# Reshaping a nanobody against a bacterial DUF4364 family protein

The target is a bacterial protein of the DUF4364 family: MIIPNKVVSYKESIIFKMLKIISLKSERRISINDLYKKVSKFYDSIDEFIYSLDTLYLLNCIDVDFDKGEVIYANRD

The starting binder is a 115-residue nanobody: QLQLVESGGGLVQAGGSMRLSCAASRNLSYYLVGWHRQAPGKQRELVAKIYLEITEYADSVKGRFTISRDNTKNTVYLQMNSLKVEDTAVYYCAATHVDTGETYWGQGTQVTVSS

Predicted complex (target, then binder):
């Protein structure tokens, strides 16, 4: 196991990447493909992106419509 | 309880093309699906993976292989072009449920590339 740099920059953190997904909440609904196109430059892999979606779902920030392949942002202020 | 069946393998000449199919017993929308391969005497390696329409490829196959899916048939494909002898391997389909992390494997299909 490689131990990462002791100081991880904010922009490399999973929190920063998840906030990029949340920043698109004005869309209300967005296809997962379109979402990925907009945020992919911040992610290292599909796996990291899936982890971010799962985490946001567990935090009740989003829901996922797998039949339509869409992210639905929670209606919270 | 997801069952995966690969098909489409066989013998092909170098420079040729072949399409592999991975038919699933259930809808694959909840799954990260990948093609892996294992050549004789080597470790199994990831070739390509797909989540919905998002794809990634191993460097060794970029530009030559294309992964795709047909959700109406619960099937994931691997289109292999410009085949090389070093692409000879048993190709396996694997699917990982994105919520649970459970991984299911097919039995594999042999691809042999002759010079």
């Amino acid at each position: 196991m490689i131990i990462p740099n002791k100081v991880v920059s904010y922009k490399e953190s999973i929190i920063f990447k998840m906030l990029k997904i949340i920043s698109l909440k004005s869309e209300r609904r967005i296809s997962i493909n379109d979402l990925y196109k907009k945020v992919s430059k911040f992610y290292d892999s599909i796996d990291e992106f899936i982890y971010s979606l799962d985490t946001l779902y567990l935090l009740n920030c989003i829901d996922v419509d797998f039949d339509k392949g869409e992210v639905i942002y929670a209606n919270r202020d | 309880q997801l069952q995966l069946v690969e098909s489409g393998g066989g013998l092909v000449q170098a420079g040729g093309s072949m399409r592999l199919s991975c038919a699933a017993s259930r809808n694959l929308s909840y799954y990260l699906v990948g093609w892996h391969r294992q050549a004789p005497g080597k470790q199994r390696e990831l070739v390509a993976k797909i989540y919905l329409e998002i794809t990634e490829y191993a460097d060794s196959v970029k530009g030559r292989f294309t992964i795709s899916r047909d959700n109406t048939k619960n099937t994931v494909y691997l289109q292999m072009n410009s085949l090389k002898v070093e692409d000879t391997a048993v190709y396996y389909c694997a699917a990982t449920h994105v919520d649970t992390g459970e991984t299911y494997w097919g039995q594999g299909t042999q691809v042999t590339v002759s010079s």

The site has a hydrophobic patch formed by the target's I32, Y36, I46, F49, I50 and F66. Around it lie polar target residues such as N33, S45 and Y57, along with the acidic D44, D47, D54 and D63. The nanobody meets this surface with all three of its binding loops, CDR1, CDR2 and CDR3. Numbering runs sequentially along each chain and follows no antibody scheme.

Every structure and binding outcome here comes from computation rather than experiment. Each step makes one replacement in the best binder so far, called the baseline, and is judged against it.

## Step 1: E56S

E56 in CDR2 rests against the target's S45 and I46 and hydrogen-bonds to the I46 backbone, though it also sits near the like charge of D47. Replacing it with serine is predicted to diminish binding. The variant cannot be placed reliably, but serine may be too short to keep those contacts, which could outweigh any relief from repulsion.

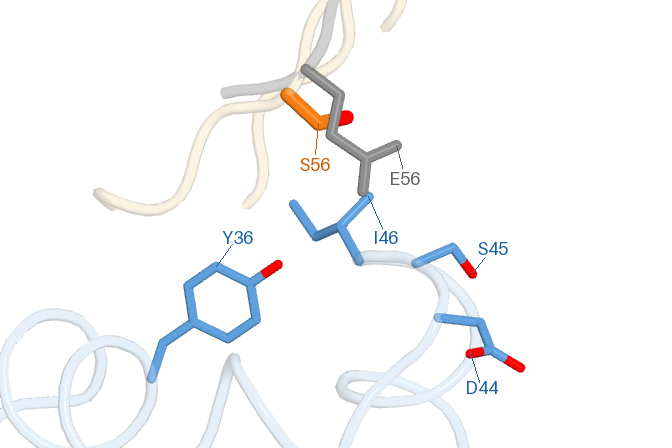
E56S beside target residues S45 and I46, with the old side chain in gray, the new one in orange and the target's residues in blue. Only one of the repeated predictions is pictured each time, with dashes for its possible hydrogen bonds; some don't hold up in repeat predictions, and the text doesn't count them.

## Step 2: S29R

S29 in CDR1 touches the target's F66. With arginine here, predicted binding is about the same, so serine stays. R29 hydrogen-bonds to the backbone of target F66 and contacts both F66 and D67. The cost of ordering a long, flexible side chain may cancel these gains.

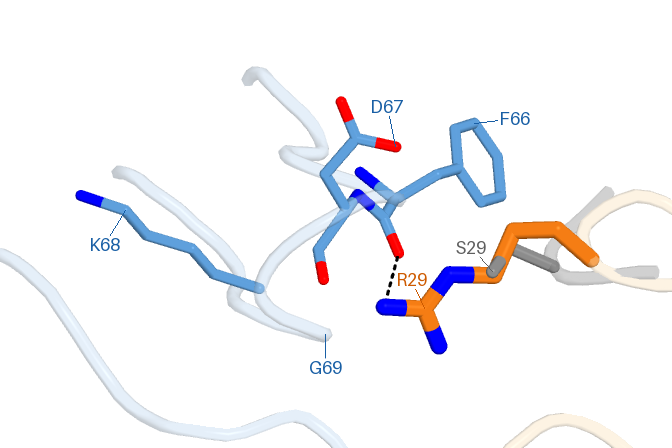
S29R next to target residues F66, D67, K68 and G69.

## Step 3: E53V

Valine replaces E53 in CDR2, which lies against the target's N33 and hydrogen-bonds to it. The change is predicted to diminish binding. No dependable pose emerges, though a branched, nonpolar residue is plausibly a poor neighbor for an asparagine.

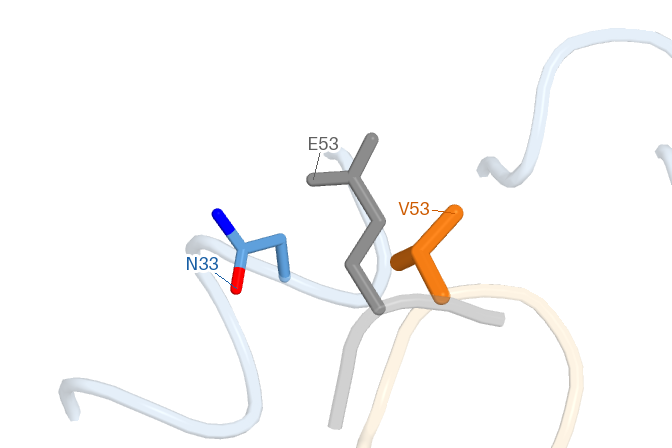
E53V alongside the target's N33.

## Step 4: Y30P

Y30 in CDR1 leans on the target's F66. Swapping it for proline is predicted to boost binding, and Y30P joins the baseline.

P30 only grazes target F66 and D67. Elsewhere, the binder's S29 loses contact with target F66, and its Y51 with target I46. The contacts therefore do not explain the gain. One possibility is that proline, which restricts the backbone, favors a useful loop shape.

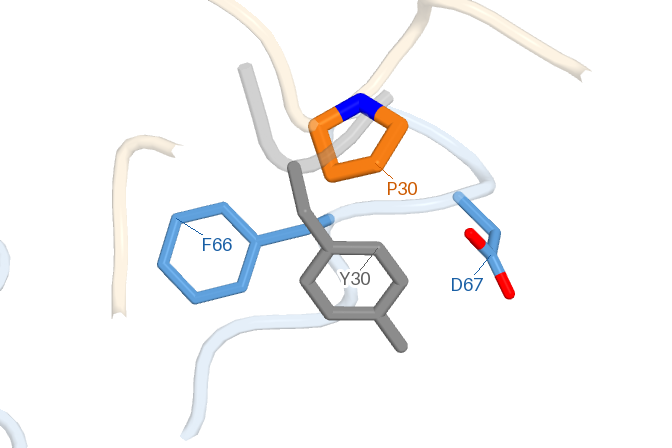
Y30P near target residues F66 and D67.

## Step 5: L52G

L52 in CDR2 sits against the target's I32 and G69, and glycine removes its side chain altogether. This is predicted to diminish binding sharply. The resulting pose is uncertain, but the likely cost is the loss of hydrophobic cover over target I32, perhaps with a floppier loop as well.

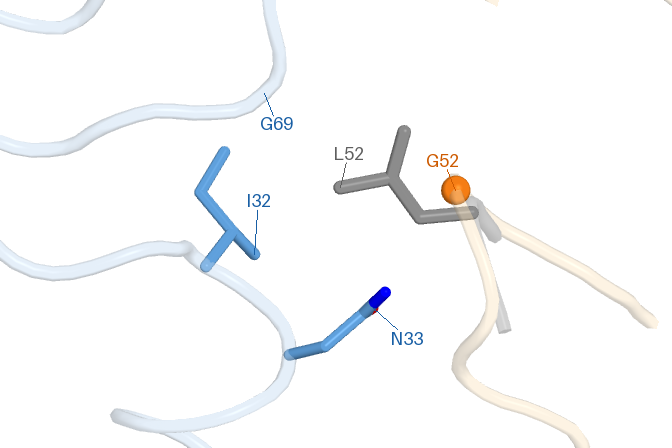
L52G with target residues I32, N33 and G69.

## Step 6: V98M

V98 in CDR3 contacts the target's I50 and F66. Methionine in its place is predicted to diminish binding greatly, and no trustworthy arrangement of the complex results. Both residues are hydrophobic, so shape is the likelier issue: this spot may suit a compact side chain better than a long one.

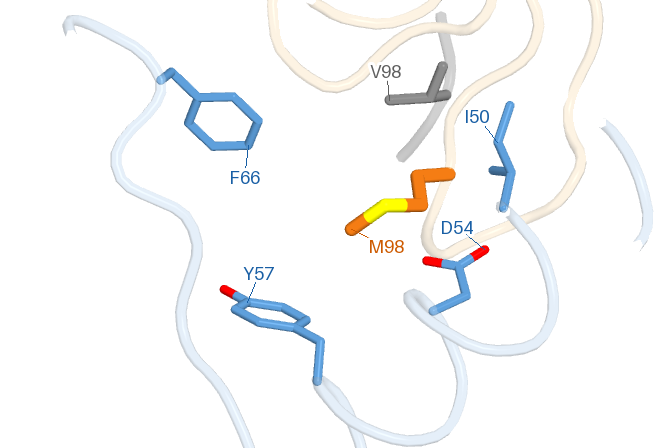
V98M among target residues I50, D54, Y57 and F66.

## Step 7: K49Y

K49 in CDR2, which forms a salt bridge with the target's D47, becomes tyrosine. Predicted binding is much diminished. Where the tyrosine would settle is unclear, but a neutral ring cannot reproduce the charge pairing, and its bulk may add to the trouble.

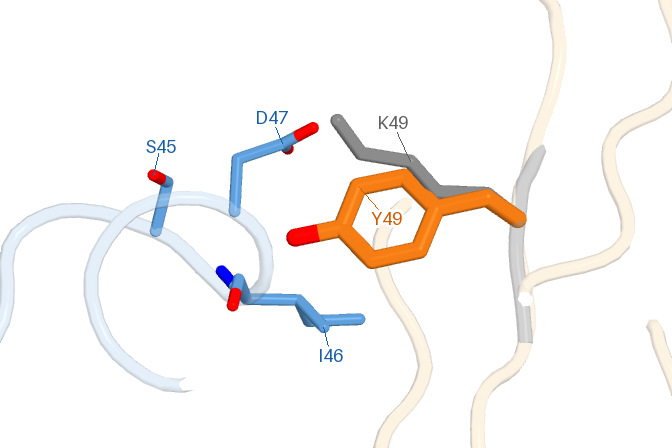
K49Y laid onto the baseline's pose, near target residues S45, I46 and D47.

## Step 8: E56Y

Tyrosine now replaces E56, the CDR2 residue that touches target S45 and I46 and bonds to the latter's backbone. The replacement is predicted to diminish binding severely, leaving the pose unresolved. Serine and tyrosine both remove the negative charge near target D47, and both fare worse. That suggests glutamate's reach and hydrogen bond are worth the repulsion.

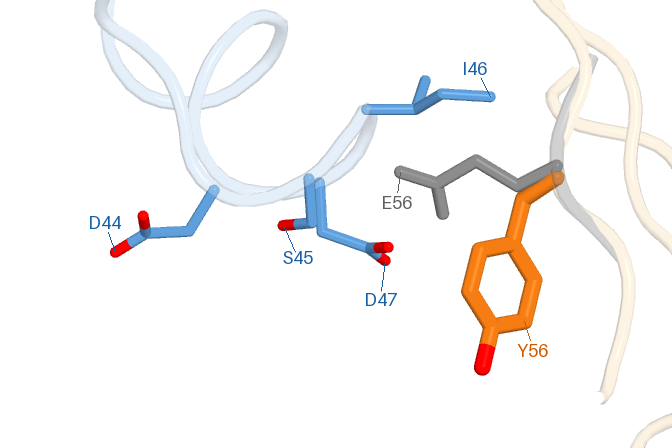
E56Y overlaid on the baseline's pose, with target residues D44, S45, I46 and D47.

## Step 9: E53H

In the current baseline, E53 touches the target's N33 and makes a backbone hydrogen bond to it. Histidine here is predicted to diminish binding, with no reliable geometry to inspect. A backbone bond could in principle survive a replacement, so the histidine and valine results hint that glutamate's shape or charge helps position this part of CDR2.

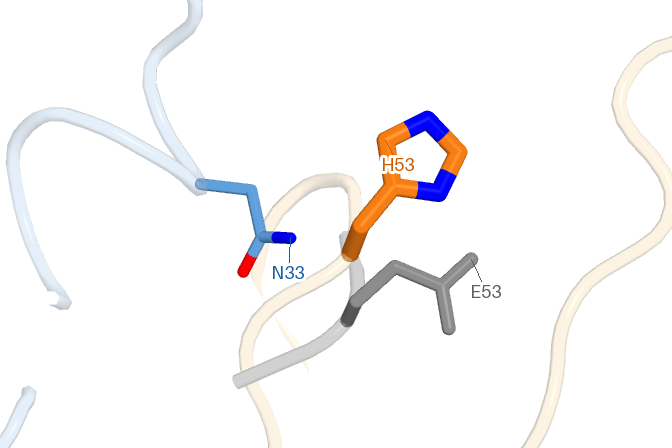
E53H beside the target's N33.

## Step 10: L32D

L32 in CDR1 presses on the target's I50. Changing it to aspartate is predicted to diminish binding by a wide margin. The variant's placement is in doubt, but chemistry offers a likely reason. Burying a charge against isoleucine is costly, and the nearby target D47 would repel it.

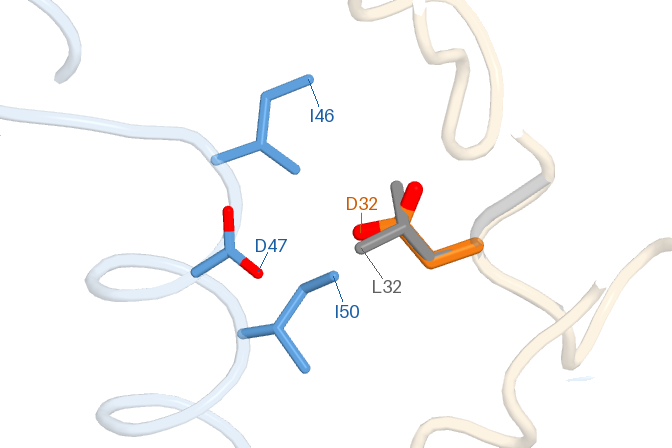
L32D superimposed on the baseline's pose, facing target residues I46, D47 and I50.

## Step 11: L52F

Phenylalanine replaces L52, the CDR2 residue that meets the target's I32 and G69. This is predicted to boost binding strongly, and the baseline becomes Y30P+L52F.

F52 keeps both contacts and also reaches target F66, against which the binder's S29 and P30 now settle too. The larger ring probably bridges the space between target I32 and F66, joining the CDR1 and CDR2 contacts into one continuous patch.

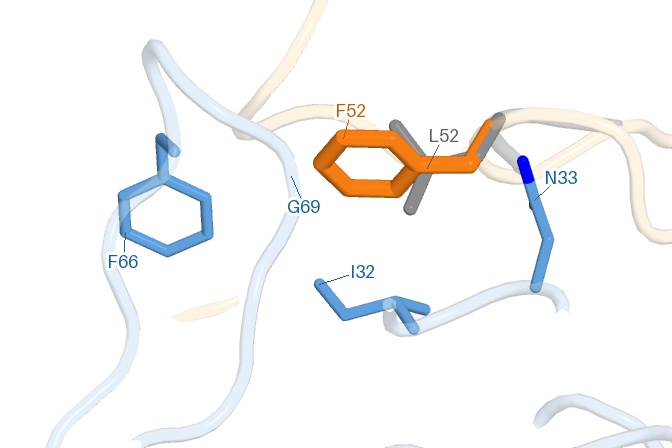
L52F amid target residues I32, N33, F66 and G69.

## Step 12: D99R

D99 in CDR3 lies close to another negative charge, the target's D54. Arginine reverses the charge and is predicted to boost binding, making Y30P+L52F+D99R the baseline.

R99 forms a salt bridge with target D63 and lies against Y57 and F66. The benefit likely combines relief from repulsion, a new charge pair and extra contact with aromatic rings, though this one replacement cannot separate them.

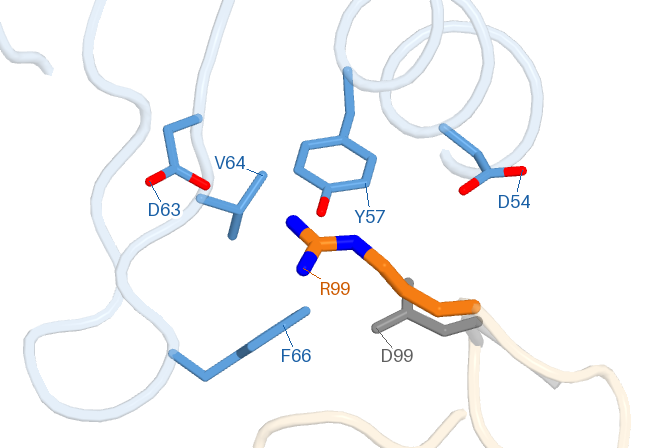
D99R with target residues D54, Y57, D63 and F66.

## Step 13: I54L

I54 in CDR2 nestles among the target's Y36, I46 and F49. Its isomer leucine leaves predicted binding essentially unchanged, and the baseline keeps isoleucine. L54 touches the same target residues, suggesting that size and hydrophobicity matter more here than where the side chain branches.

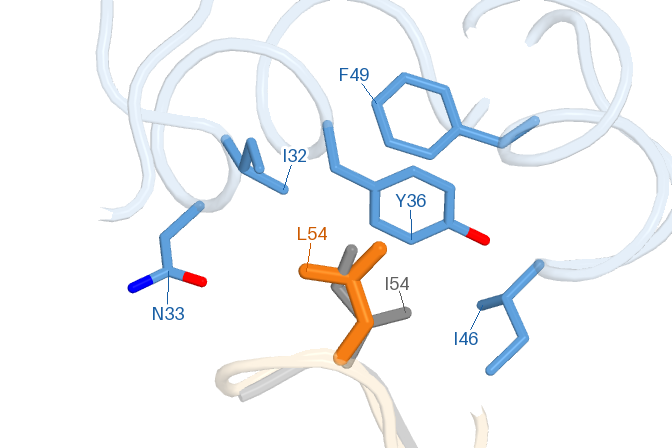
I54L against target residues Y36, I46 and F49.

## Step 14: Y51F

Y51 in CDR2 contacts the target's I50, and phenylalanine removes only its hydroxyl. Binding is predicted to hold about steady, so the replacement is not carried forward. F51 touches target I32 and I46 as well as I50, while the binder's R99 loses its salt bridge to target D63. These shifts may offset each other, and the hydroxyl appears dispensable.

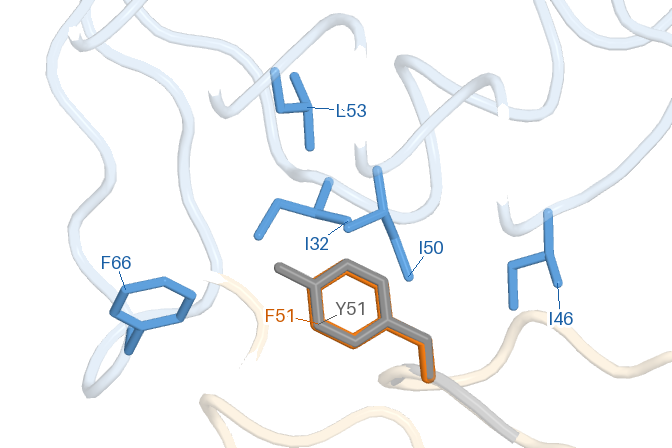
Y51F surrounded by target residues I32, I46, I50, L53 and F66.

## Step 15: V98Y

Tyrosine takes the place of V98, the CDR3 contact for target I50 and F66. The swap is predicted to diminish binding.

Y98 keeps both partners and adds target D54. Its neighbor R99 also comes to touch D54, but gives up target F66 and the salt bridge to D63. As with methionine, the extra bulk seems to fit poorly, here apparently by displacing the next residue.

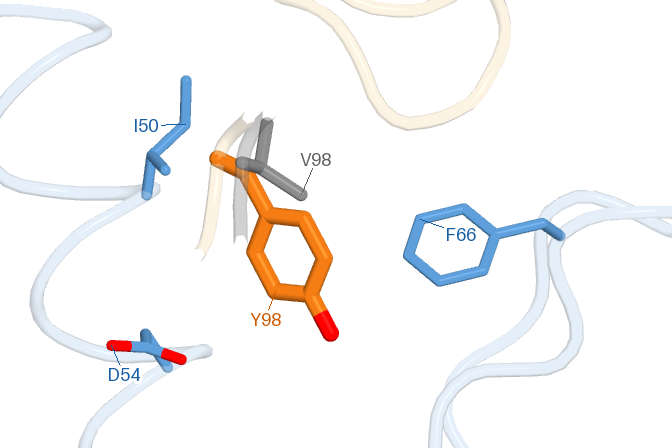
V98Y near target residues I50, D54 and F66.

## Step 16: F52I

F52 in CDR2 spans the target's I32, F66 and G69. With isoleucine instead, predicted binding is diminished. I52 reaches only target I32, so being hydrophobic appears insufficient without the length and breadth of the ring.

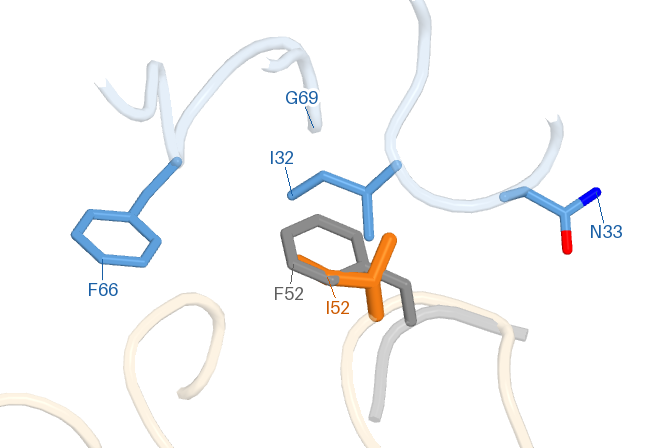
F52I beside target residues I32, F66 and G69.

## Step 17: P30E

P30 in CDR1, now resting on the target's F66, becomes glutamate. The prediction is for little change in binding, and proline stays. E30 also contacts target F66. Since two such different residues do about equally well, the gain from Y30P may owe more to removing tyrosine than to proline's rigidity.

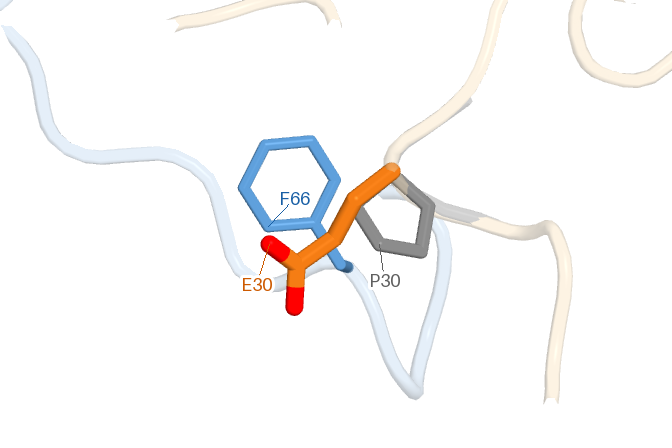
P30E next to the target's F66.

## Step 18: I54F

Phenylalanine replaces I54, which fits against target Y36, I46 and F49 from CDR2. The ring is predicted to diminish binding. F54 retains target Y36 and I46 but trades F49 for the polar N33. It is probably too large for the recess that isoleucine and leucine both occupy.

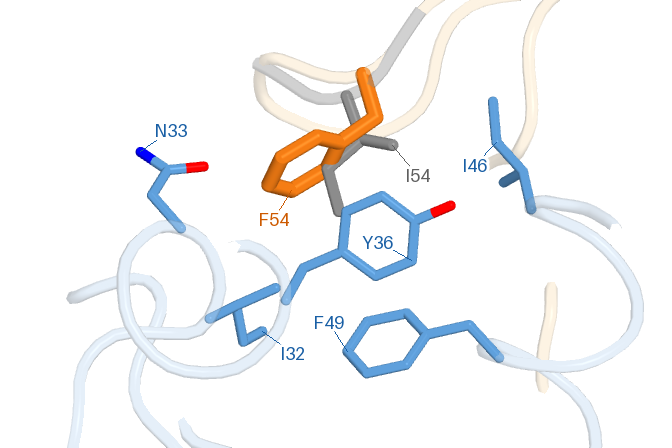
I54F among target residues N33, Y36, I46 and F49.

## Step 19: F52V

Valine replaces F52, whose ring covers the target's I32, F66 and G69. This is predicted to diminish binding. V52 touches only target I32, and the binder's R99 loses its salt bridge with target D63. Together with glycine, leucine and isoleucine, valine suggests that position 52 does best when it can reach target F66.

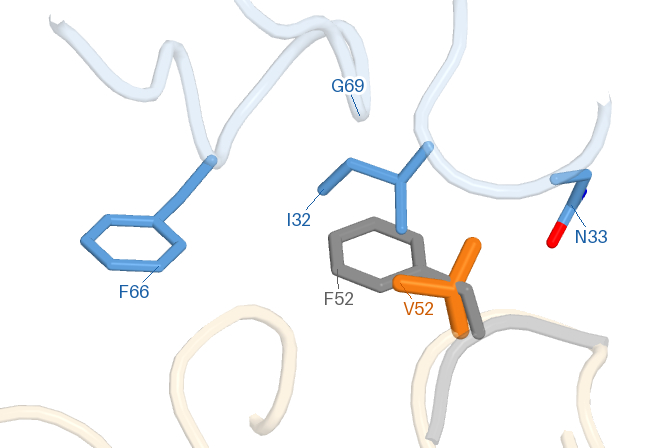
F52V with target residues I32, N33, F66 and G69.

## The final design: Y30P+L52F+D99R

The best design overall carries one replacement in each CDR: QLQLVESGGGLVQAGGSMRLSCAASRNLSPYLVGWHRQAPGKQRELVAKIYFEITEYADSVKGRFTISRDNTKNTVYLQMNSLKVEDTAVYYCAATHVRTGETYWGQGTQVTVSS

Together, these replacements are predicted to boost binding greatly over the starting nanobody, and the interface is modelled with confidence.

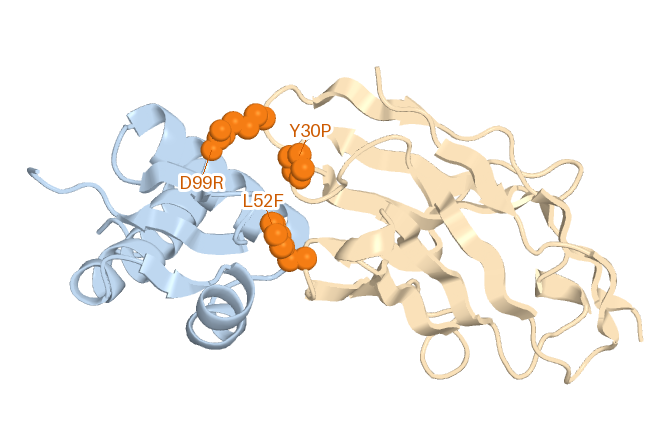
The whole final complex, with the target in pale blue, the binder in pale orange and the side chains from Y30P+L52F+D99R as orange spheres.

## What this target wants from a binder

The predictions favor hydrophobic side chains sized to each part of the patch. Binder position 52 does best with phenylalanine, spanning target I32, F66 and G69. Position 54 prefers isoleucine or leucine against target Y36, I46 and F49. Target I50 is covered by the binder's L32, an aromatic ring at 51 and a compact valine at 98.

Around that core, the predictions favor positive residues facing the target's acids, with K49 paired to D47 and R99 to D63. Glutamate remains the preferred choice at binder positions 53 and 56, which hydrogen-bond to target N33 and the I46 backbone. The CDR1 edge beside target F66 is more permissive, accepting serine or arginine at 29 and proline or glutamate at 30.

The binder choices predicted to diminish binding are smaller side chains at 52, extra bulk at 54 or 98, tyrosine at 30, aspartate at 32 or 99, and the replacements tried for K49, E53 and E56. Added contacts alone are a poor guide, because a larger residue can touch more of the target while costing its neighbor a better interaction.